Student: What surface does the binder cover?

Tutor: A patch of helices and loops, with several basic side chains, on an RNA-binding protein from Bacillota, or possibly one domain of it.

Student: The target's sequence is: MSEKIKLETEFITLGQLLKDEGVIATGGQAKWFLRENSVLVNGSPEDRRGKKLHLGDVVVVGDQTFEIE

The starting antibody Fv is: VH: QVQLVQSGAEVKKPGSSVKVSCKASGGTLSGYGAHWVRQAPGQGLEWMGGIVPLFSAIDYNQRFKGRVTITADESTSTAYMELSSLRSEDTAVYYCARENLNDDNQGGLDYWGQGTLVTVSS VL: DIVMTQTPLSLSVTPGQPASISCRSSQSLLFSDGNNYLHWYLQKPGQSPQLLIYFASNRFSGVPDRFSGSGSGTDFTLKISRVEAEDVGVYYCMQDLELAYTFGQGTKLEIK

Folding the sequences together gives this model.
């Protein structure tokens, strides 16, 4: 599944994306979710909720794909 | 109000293990993180690790080099910490503490157990 | 690991006078959600630590309003506007922005 994410600012953090897209229920859950679950940013594993996502970045969470635009 | 009630004080020999329990009373650990923090006599606080059962997530302070094991039993609202290969410098008060992950408007370790003194001596 | 540094390590205060404790982190604790992941705890003599201030400036339930927190990024301050006898103990700052969680070394508050 692929979903396009419109960027309203210079960037959005990985934790913010996960919460906004309903992957986690609260911001505080992000660091623990990333501990247990594999997340890829542009094909590379990422476990930091503060990772900044910019235009053109691609995030894969399980079988979901998010494209930052 | 939730209370975290810990198991009693222990006296252990070097090389042995200790397992401390932490039971949530008047509330639950569901949707919360359970953390272990120790304090050696006259010293500050040192985070040992934590568990978030919702995600089956566990993390440990690497300073313990695999000697700490943290588990939880959600059916009894109880967290456990086991410290193996005990040394005299492991003599400390061991606290459990709860992290609220259910509410974006709250943070920190909101409730703490009474502490469990573990004494390691030959 | 994020290093947390408190100053002073010891403080002796006349009752009714203000007190101020500083905490500095080795990297910014400000997250993009607008929160500083910095919390303050008090450990009274013979007791467990108790949460005083979360996210740098919010008082936890039941904490008297003479306690206030301020700061952002790497520099944080806990203030007690009028120190009372029950405020005696050791004050700790803590970050939970990243694992492993880390504490400052503590500031012991005494009444003189």
């Amino acid at each position: 599944m692929s979903e396009k994410i419109k960027l309203e600012t210079e960037f959005i953090t990985l934790g913010q994306l996960l919460k906004d897209e309903g992957v986690i229920a609260t911001g505080g859950q992000a660091k623990w979710f990333l501990r247990e679950n594999s997340v890829l940013v542009n094909g590379s594993p990422e476990d930091r909720r503060g990772k900044k996502l910019h235009l053109g970045d691609v995030v894969v969470v399980g079988d979901q794909t998010f494209e930052i635009e | 109000q939730v209370q975290l009630v810990q198991s009693g004080a222990e006296v252990k020999k070097p090389g042995s293990s200790v397992k401390v329990s932490c039971k949530a009373s008047g509330g639950t650990l569901s949707g919360y993180g359970a953390h272990w923090v120790r304090q050696a006599p006259g010293q500050g606080l040192e985070w040992m690790g934590g568990i978030v059962p919702l995600f089956s997530a566990i993390d440990y302070n690497q300073r313990f080099k695999g000697r700490v094991t943290i588990t939880a039993d959600e059916s009894t609202s109880t967290a456990y910490m086991e410290l193996s290969s005990l040394r005299s410098e492991d003599t400390a008060v061991y606290y459990c503490a709860r992290e609220n992950l259910n509410d974006d408007n709250q943070g920190g370790l909101d409730y703490w157990g009474q502490g469990t003194l573990v004494t390691v001596s030959s | 690991d994020i290093v947390m540094t408190q100053t002073p390590l010891s403080l002796s205060v006349t009752p009714g006078q203000p007190a101020s404790i500083s905490c500095r982190s080795s990297q910014s604790l400000l997250f993009s959600d607008g929160n500083n992941y910095l919390h303050w705890y008090l450990q009274k003599p013979g007791q467990s630590p108790q949460l005083l201030i979360y996210f740098a400036s919010n008082r936890f339930s039941g904490v008297p309003d003479r306690f206030s927190g301020s700061g952002s990024g790497t520099d944080f301050t806990l203030k007690i506007s009028r120190v009372e006898a029950e405020d005696v103990g050791v004050y700790y700052c803590m970050q939970d922005l990243e694992l492993a969680y880390t504490f400052g070394q503590g500031t012991k508050l005494e009444i003189k």

Tutor: Binder residues carry H: or L: for the heavy or light chain, and target residues have no prefix. Numbering is sequential along each chain. Every structure, and every verdict on whether binding rises, falls or holds, is computed rather than measured.

Student: What comes of L:tyrosine 37 to tryptophan with L:leucine 99 to phenylalanine?

Tutor: L:Tyr37 rests against Arg49, and L:Leu99 against Trp32. This design is a better predicted binder and becomes the running best, which further mutations build on. L:Trp37 keeps Arg49, while L:Phe99 spans Lys31, Trp32 and Arg35. Its ring probably covers more of the helix, though either mutation could contribute.

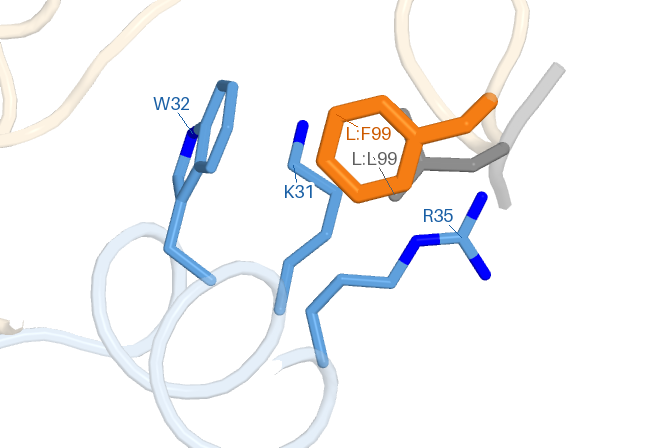
L:leucine 99 to phenylalanine, old side chain gray and new orange, with the target's Lys31, Trp32 and Arg35 in blue. Each close-up shows one of several predicted models, with close polar atoms joined by dashes; a bond that most other predictions lack is treated as absent in the text.

Student: And H:threonine 28 to serine, L:serine 32 to glutamate and L:glutamate 98 to aspartate?

Tutor: Only L:Ser32 reaches the target, grazing Thr13. The set is predicted to be advantageous and is kept. L:Glu32 now lies against Thr13, so its longer reach may help; the other two still make no lasting contact.

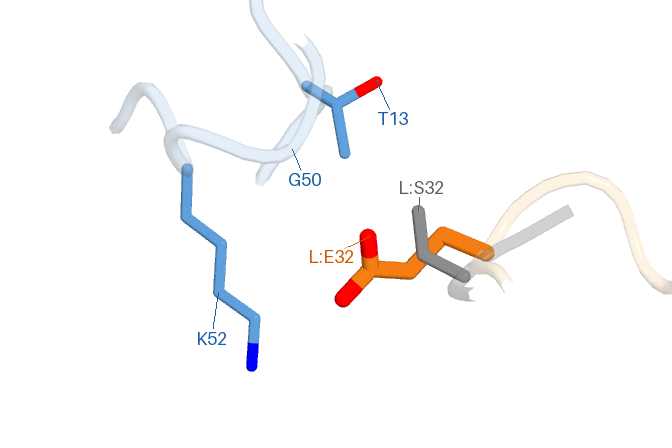
L:serine 32 to glutamate, with Thr13, Gly50 and Lys52.

Student: What about H:leucine 101 to arginine with L:aspartate 96 to serine?

Tutor: H:Leu101 sits against Gly28 and Trp32, its backbone hydrogen-bonding to Thr26 and Gln29. The L:Asp96 backbone bonds to Lys31. The pair is predicted to diminish binding sharply and is dropped. No reliable complex emerges; perhaps a long, charged arginine fits badly in leucine's place.

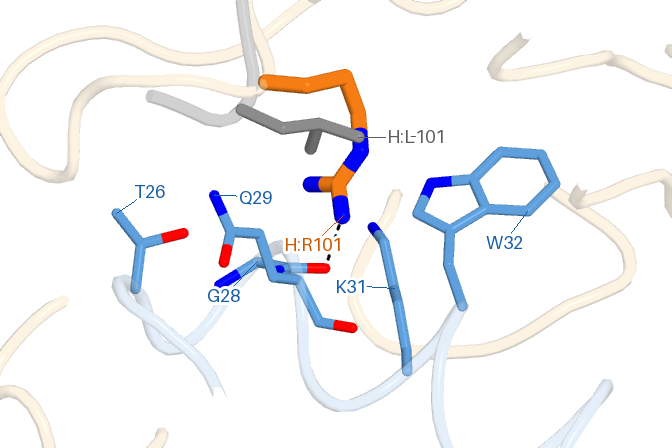
H:leucine 101 to arginine, with Thr26, Gly28, Gln29 and Trp32.

Student: How about H:alanine 57 to serine, L:phenylalanine 31 to aspartate and L:glutamate 32 to aspartate?

Tutor: H:Ala57 touches Trp32 and Glu36, L:Phe31 covers Arg49 and Gly50, and L:Glu32 meets Thr13. The result is a poorer predicted binder, so the running best stands. H:Ser57 adds a hydrogen bond to Trp32's backbone and L:Asp32 touches Thr13 and Gly50, but L:Asp31 hardly reaches Arg49. Lost nonpolar contact may outweigh the gains.

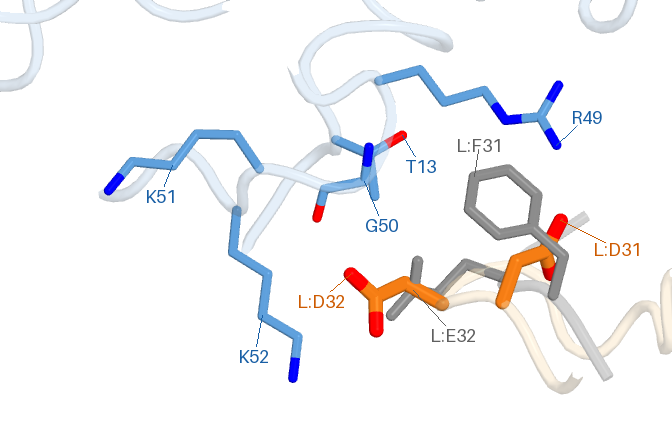
L:phenylalanine 31 and L:glutamate 32 to aspartate, with Thr13, Arg49 and Gly50.

Student: And L:aspartate 96 to glutamate with L:tyrosine 101 to aspartate?

Tutor: Both original residues hydrogen-bond to Lys31, L:Asp96 through its backbone. These mutations are predicted to be severely damaging and are discarded. Without a trustworthy structure the cause is unclear, but adding acid near a lysine is apparently not enough.

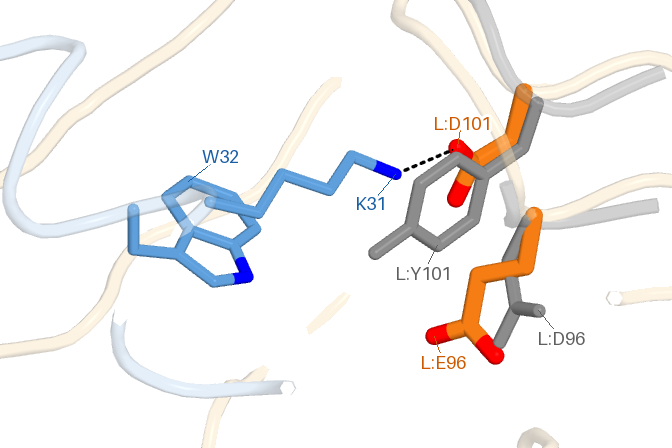
L:aspartate 96 to glutamate and L:tyrosine 101 to aspartate, with Lys31 and Trp32.

Student: What of H:aspartate 59 to lysine with L:tyrosine 101 to phenylalanine?

Tutor: H:Asp59 touches Trp32 and forms a salt bridge with Arg35; L:Tyr101 bonds to Lys31. This is a far poorer predicted binder, also discarded. Its placement is uncertain, but lysine plausibly repels Arg35, and phenylalanine lacks tyrosine's hydrogen-bonding hydroxyl.

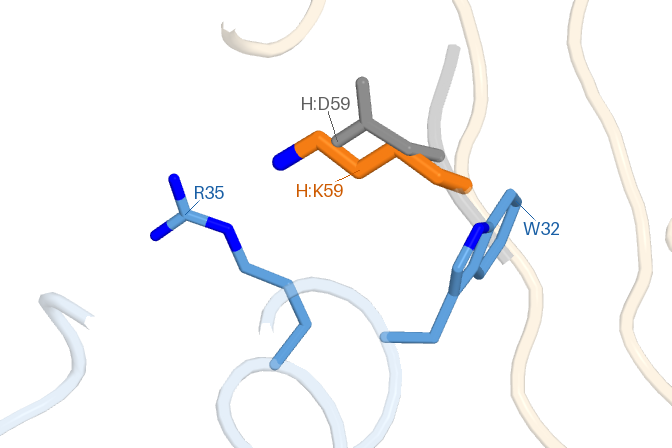
H:aspartate 59 to lysine, with Trp32 and Arg35.

Student: And H:histidine 35 to tryptophan with H:glutamate 99 to tyrosine?

Tutor: H:His35 leans on Trp32, while H:Glu99 hydrogen-bonds to it and pairs with Lys31. Predicted binding falls steeply, so neither mutation stays. No dependable arrangement is found; two larger rings may crowd Trp32, and a charge partner for Lys31 is gone.

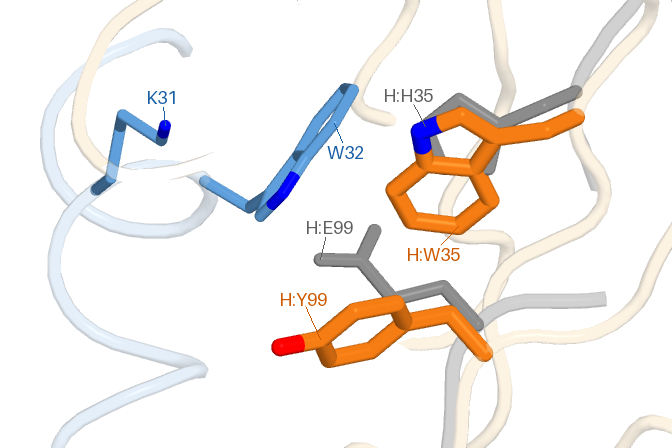
H:histidine 35 to tryptophan and H:glutamate 99 to tyrosine, with Lys31 and Trp32.

Student: What happens with H:phenylalanine 55 to threonine and H:asparagine 102 to histidine?

Tutor: H:Phe55 lies across Ile24, Gln29, Trp32 and Phe33, while H:Asn102 brushes Thr26 and Gln29. The pair is predicted to diminish binding and is set aside. H:Thr55 only grazes Glu36, H:His102 only Thr26, and H:Asp59 leaves Trp32. The lost packing may matter.

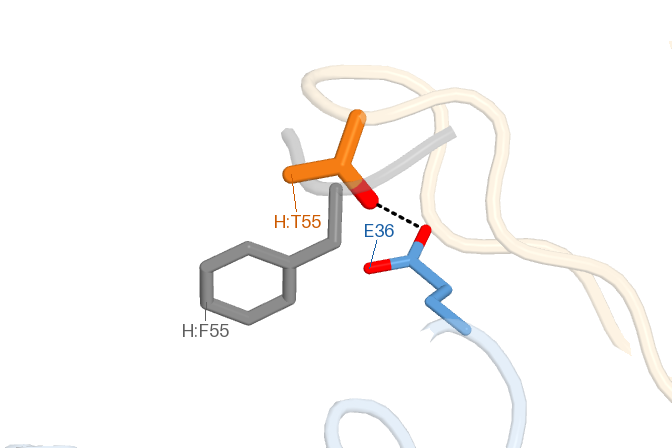
H:phenylalanine 55 to threonine, with Glu36, the old binder overlaid on the new pose.

Student: And H:phenylalanine 55 to isoleucine with H:serine 56 to asparagine?

Tutor: H:Phe55 covers that same patch, and H:Ser56 skims Glu36. A poorer predicted binder results, leaving the running best unchanged. H:Ile55 holds Trp32 and Phe33 but misses Ile24 and Gln29, possibly for lack of reach. H:Asn56 still skims Glu36.

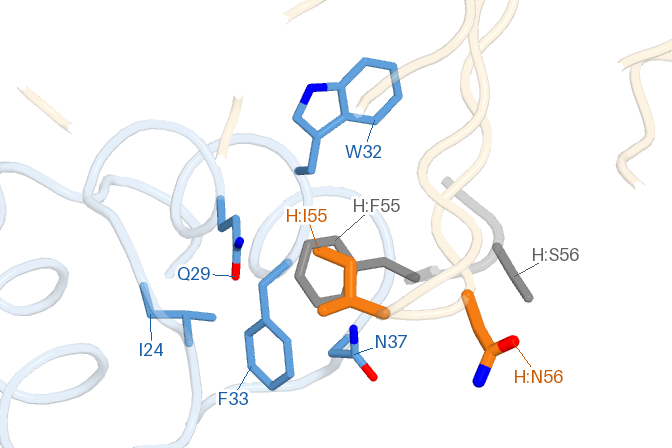
H:phenylalanine 55 to isoleucine and H:serine 56 to asparagine, with Ile24, Gln29, Trp32 and Phe33.

Student: What about L:phenylalanine 31 to leucine, L:tryptophan 37 to tyrosine and L:phenylalanine 99 to leucine?

Tutor: L:Phe31 and L:Trp37 share Arg49, and L:Phe99 spans Lys31, Trp32 and Arg35. The combination is predicted to be damaging and is dropped. L:Leu31 retains Arg49, but L:Tyr37 scarcely meets it and L:Leu99 keeps only Trp32, suggesting that the two reversions cost useful surface.

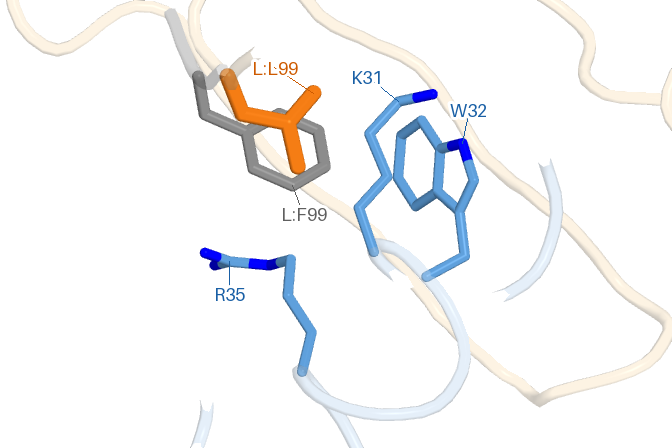
L:phenylalanine 99 to leucine, with Lys31, Trp32 and Arg35.

Student: And L:phenylalanine 31 to leucine with L:glutamate 32 to aspartate?

Tutor: L:Phe31 covers Arg49 and Gly50, and L:Glu32 touches Thr13. Together the mutations are predicted to boost binding, giving a new running best. L:Leu31 stays on Arg49. L:Asp32 hydrogen-bonds to Thr13's side chain and backbone and touches Gln16, and the L:Asp96 backbone gains a bond to Arg49. The shorter acid seems to fit well here, but both mutations also appear in poorer designs, so context matters.

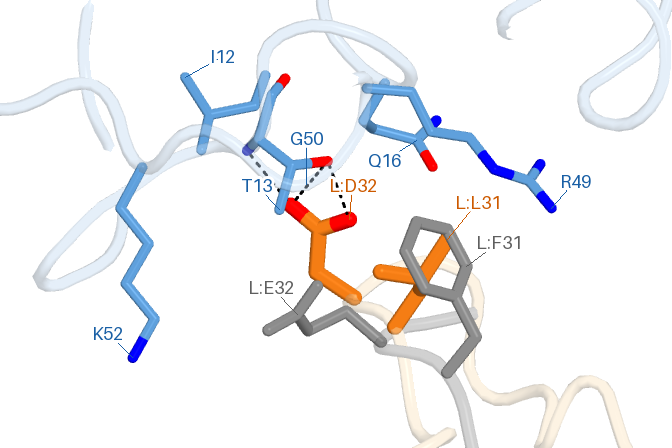
L:phenylalanine 31 to leucine and L:glutamate 32 to aspartate, with Thr13, Gln16 and Arg49.

Student: How about H:isoleucine 58 to arginine with H:aspartate 104 to serine?

Tutor: H:Ile58 brushes Trp32 and Glu36. H:Asp104 forms a salt bridge with Lys19, touches Thr26 and bonds to Gly27's backbone. The pair is predicted to be tolerated, with little change, and is not adopted. H:Arg58 remains peripheral, and H:Ser104 hydrogen-bonds to Lys19, perhaps offsetting the lost bridge.

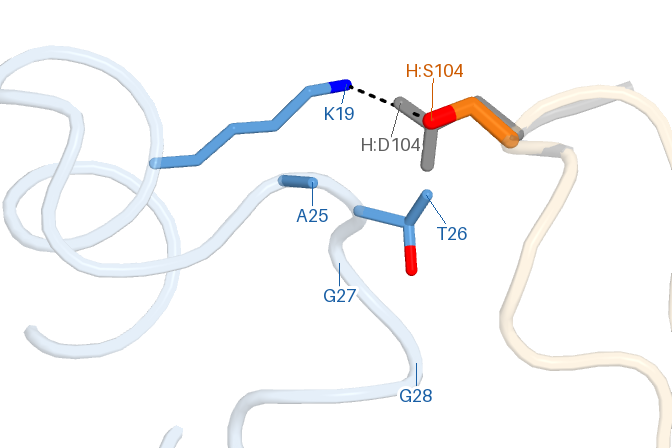
H:aspartate 104 to serine, with Lys19, Thr26 and Gly27.

Student: And H:glycine 31 to asparagine, L:tryptophan 37 to tyrosine and L:phenylalanine 99 to leucine?

Tutor: H:Gly31 has no stable contact, L:Trp37 now covers Gly27, Gly28 and Arg49, and L:Phe99 still spans the helix. This design is a poorer predicted binder and is not kept. L:Tyr37 loses both glycines and L:Leu99 loses Lys31 and Arg35. Since H:Asn31 stays off the target, the smaller side chains are the likelier cause.

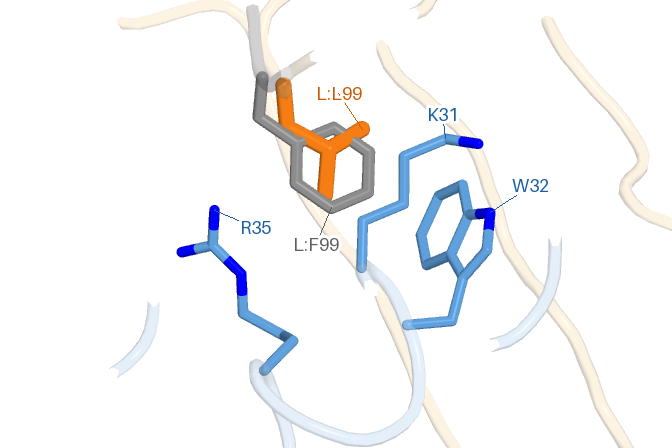
L:phenylalanine 99 to leucine, beside Lys31, Trp32 and Arg35.

Student: What of L:leucine 97 to tryptophan with L:phenylalanine 99 to asparagine?

Tutor: The L:Leu97 backbone bonds to Arg49, and L:Phe99 meets Lys31, Trp32 and Arg35. Binding is predicted to diminish, so the running best holds. L:Trp97 adds Gly50, while L:Asn99 bonds to Lys31 and Asp47 but abandons Trp32 and Arg35. Lys31 gains a bridge to H:Asp59 and loses its bonds to H:Glu99, L:Asp96 and L:Tyr101, possibly an unfavorable exchange.

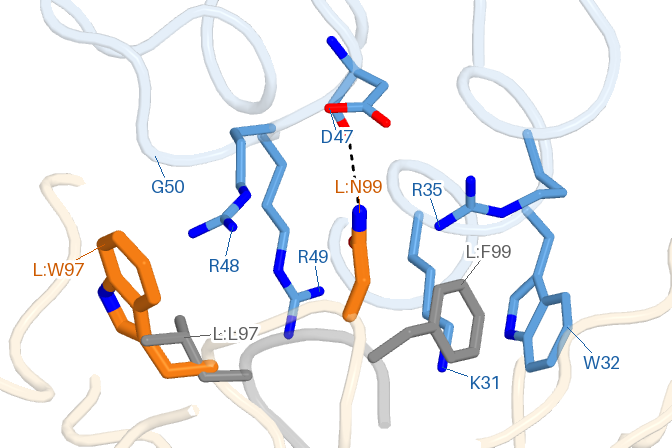
L:leucine 97 to tryptophan and L:phenylalanine 99 to asparagine, with Lys31, Asp47, Arg49 and Gly50.

Student: And H:aspartate 59 to glutamine with L:tryptophan 37 to tyrosine?

Tutor: H:Asp59 pairs with Arg35, and L:Trp37 covers Gly27, Gly28 and Arg49. These mutations are predicted to be damaging and are left out. H:Gln59 touches Trp32 and offers Arg35 a neutral hydrogen bond, L:Tyr37 keeps only Arg49, and bonds to Thr13 and Arg49 disappear elsewhere. A new bridge from L:Asp98 to Arg35 apparently cannot compensate.

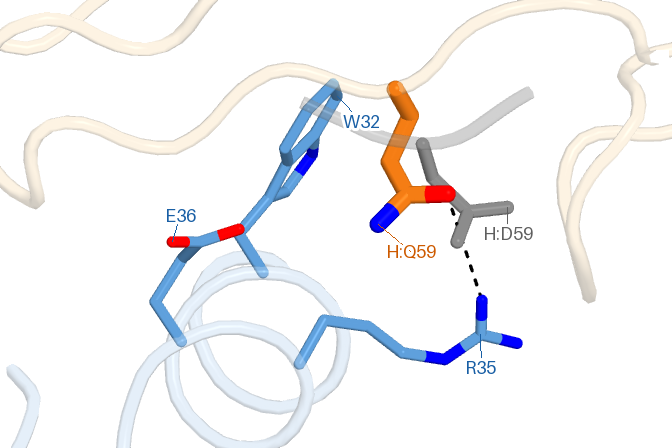
H:aspartate 59 to glutamine, with Trp32, Arg35 and Glu36.

Student: What about H:phenylalanine 55 to glutamine with L:tyrosine 101 to glutamate?

Tutor: H:Phe55 now touches Gln29 and Trp32, and L:Tyr101 lies against Lys31 and hydrogen-bonds to it. This is a better predicted binder and becomes the running best. H:Gln55 keeps Gln29, which threonine and isoleucine miss, and L:Glu101 takes over the Lys31 salt bridge from H:Glu99. Glutamate may reach where aspartate cannot, though neither is tested alone.

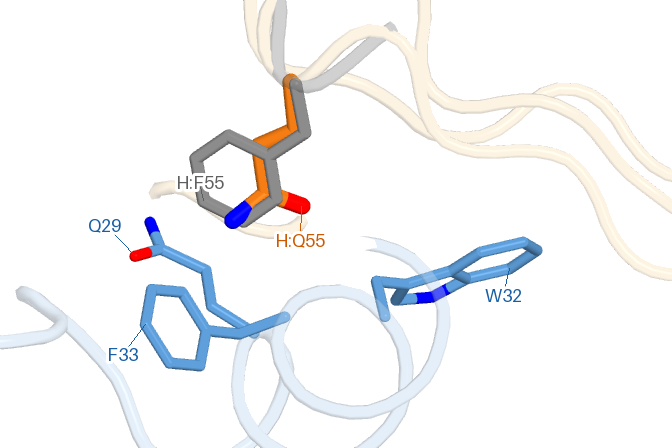
H:phenylalanine 55 to glutamine, with Gln29, Trp32 and Phe33.

Student: And H:glutamate 99 to alanine with H:aspartate 104 to arginine?

Tutor: H:Glu99 bonds to Trp32, and H:Asp104 engages Lys19, Thr26 and Gly27. The pair is predicted to diminish binding greatly and is dropped. Neither replacement holds a contact, and H:Leu101 loses Gln29. Repulsion from Lys19, the missing Trp32 bond, or both could be responsible.

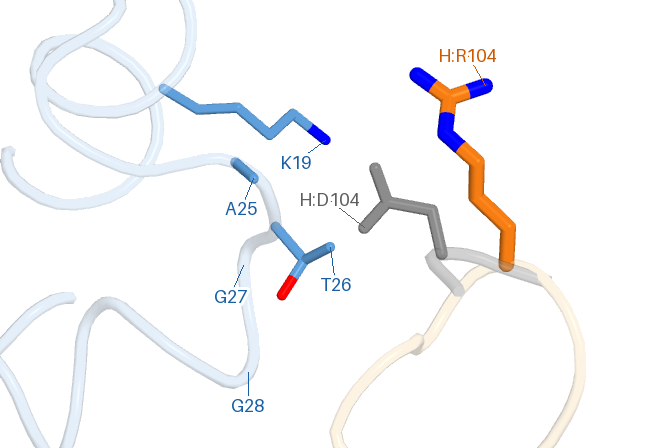
H:aspartate 104 to arginine, with Lys19, Thr26 and Gly27.

Student: Which design is best overall?

Tutor: The one carrying H:Ser28, H:Gln55, L:Leu31, L:Asp32, L:Trp37, L:Asp98, L:Phe99 and L:Glu101. It is a far better predicted binder than the start, with moderate confidence in the modelled interface.

Its sequence is: VH: QVQLVQSGAEVKKPGSSVKVSCKASGGSLSGYGAHWVRQAPGQGLEWMGGIVPLQSAIDYNQRFKGRVTITADESTSTAYMELSSLRSEDTAVYYCARENLNDDNQGGLDYWGQGTLVTVSS VL: DIVMTQTPLSLSVTPGQPASISCRSSQSLLLDDGNNWLHWYLQKPGQSPQLLIYFASNRFSGVPDRFSGSGSGTDFTLKISRVEAEDVGVYYCMQDLDFAETFGQGTKLEIK

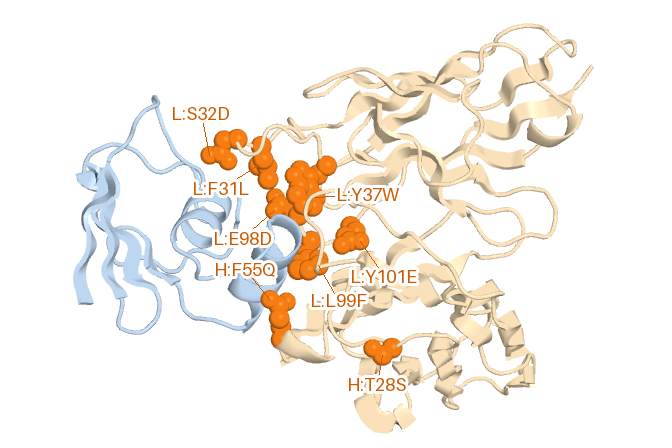
The whole final complex, target pale blue and binder pale orange, with side chains that differ from the start as orange spheres.

Student: So what does this target want from a binder?

Tutor: Mutations always come in groups here, so individual preferences are inferences. The predictions favor surrounding Trp32 with H:His35, H:Val52, H:Ala57, H:Leu101 and an aromatic L:Phe99, plus a hydrogen bond from H:Glu99. At Arg49 they favor nonpolar L:Leu31 and the broad ring of L:Trp37, which also covers Gly27 and Gly28.

They also favor well-placed acids: H:Asp59 for Arg35, L:Glu101 for Lys31, L:Asp98 for Arg48 and L:Asp32 for Thr13. Opposite Lys19, serine appears able to replace H:Asp104, and H:Gln55 suggests that reaching Gln29 matters more than having a ring. They argue against positive charges facing Arg35 or Lys19, arginine in place of H:Leu101, bulky rings replacing H:His35 and H:Glu99 together, and shrinking L:Trp37 or L:Phe99.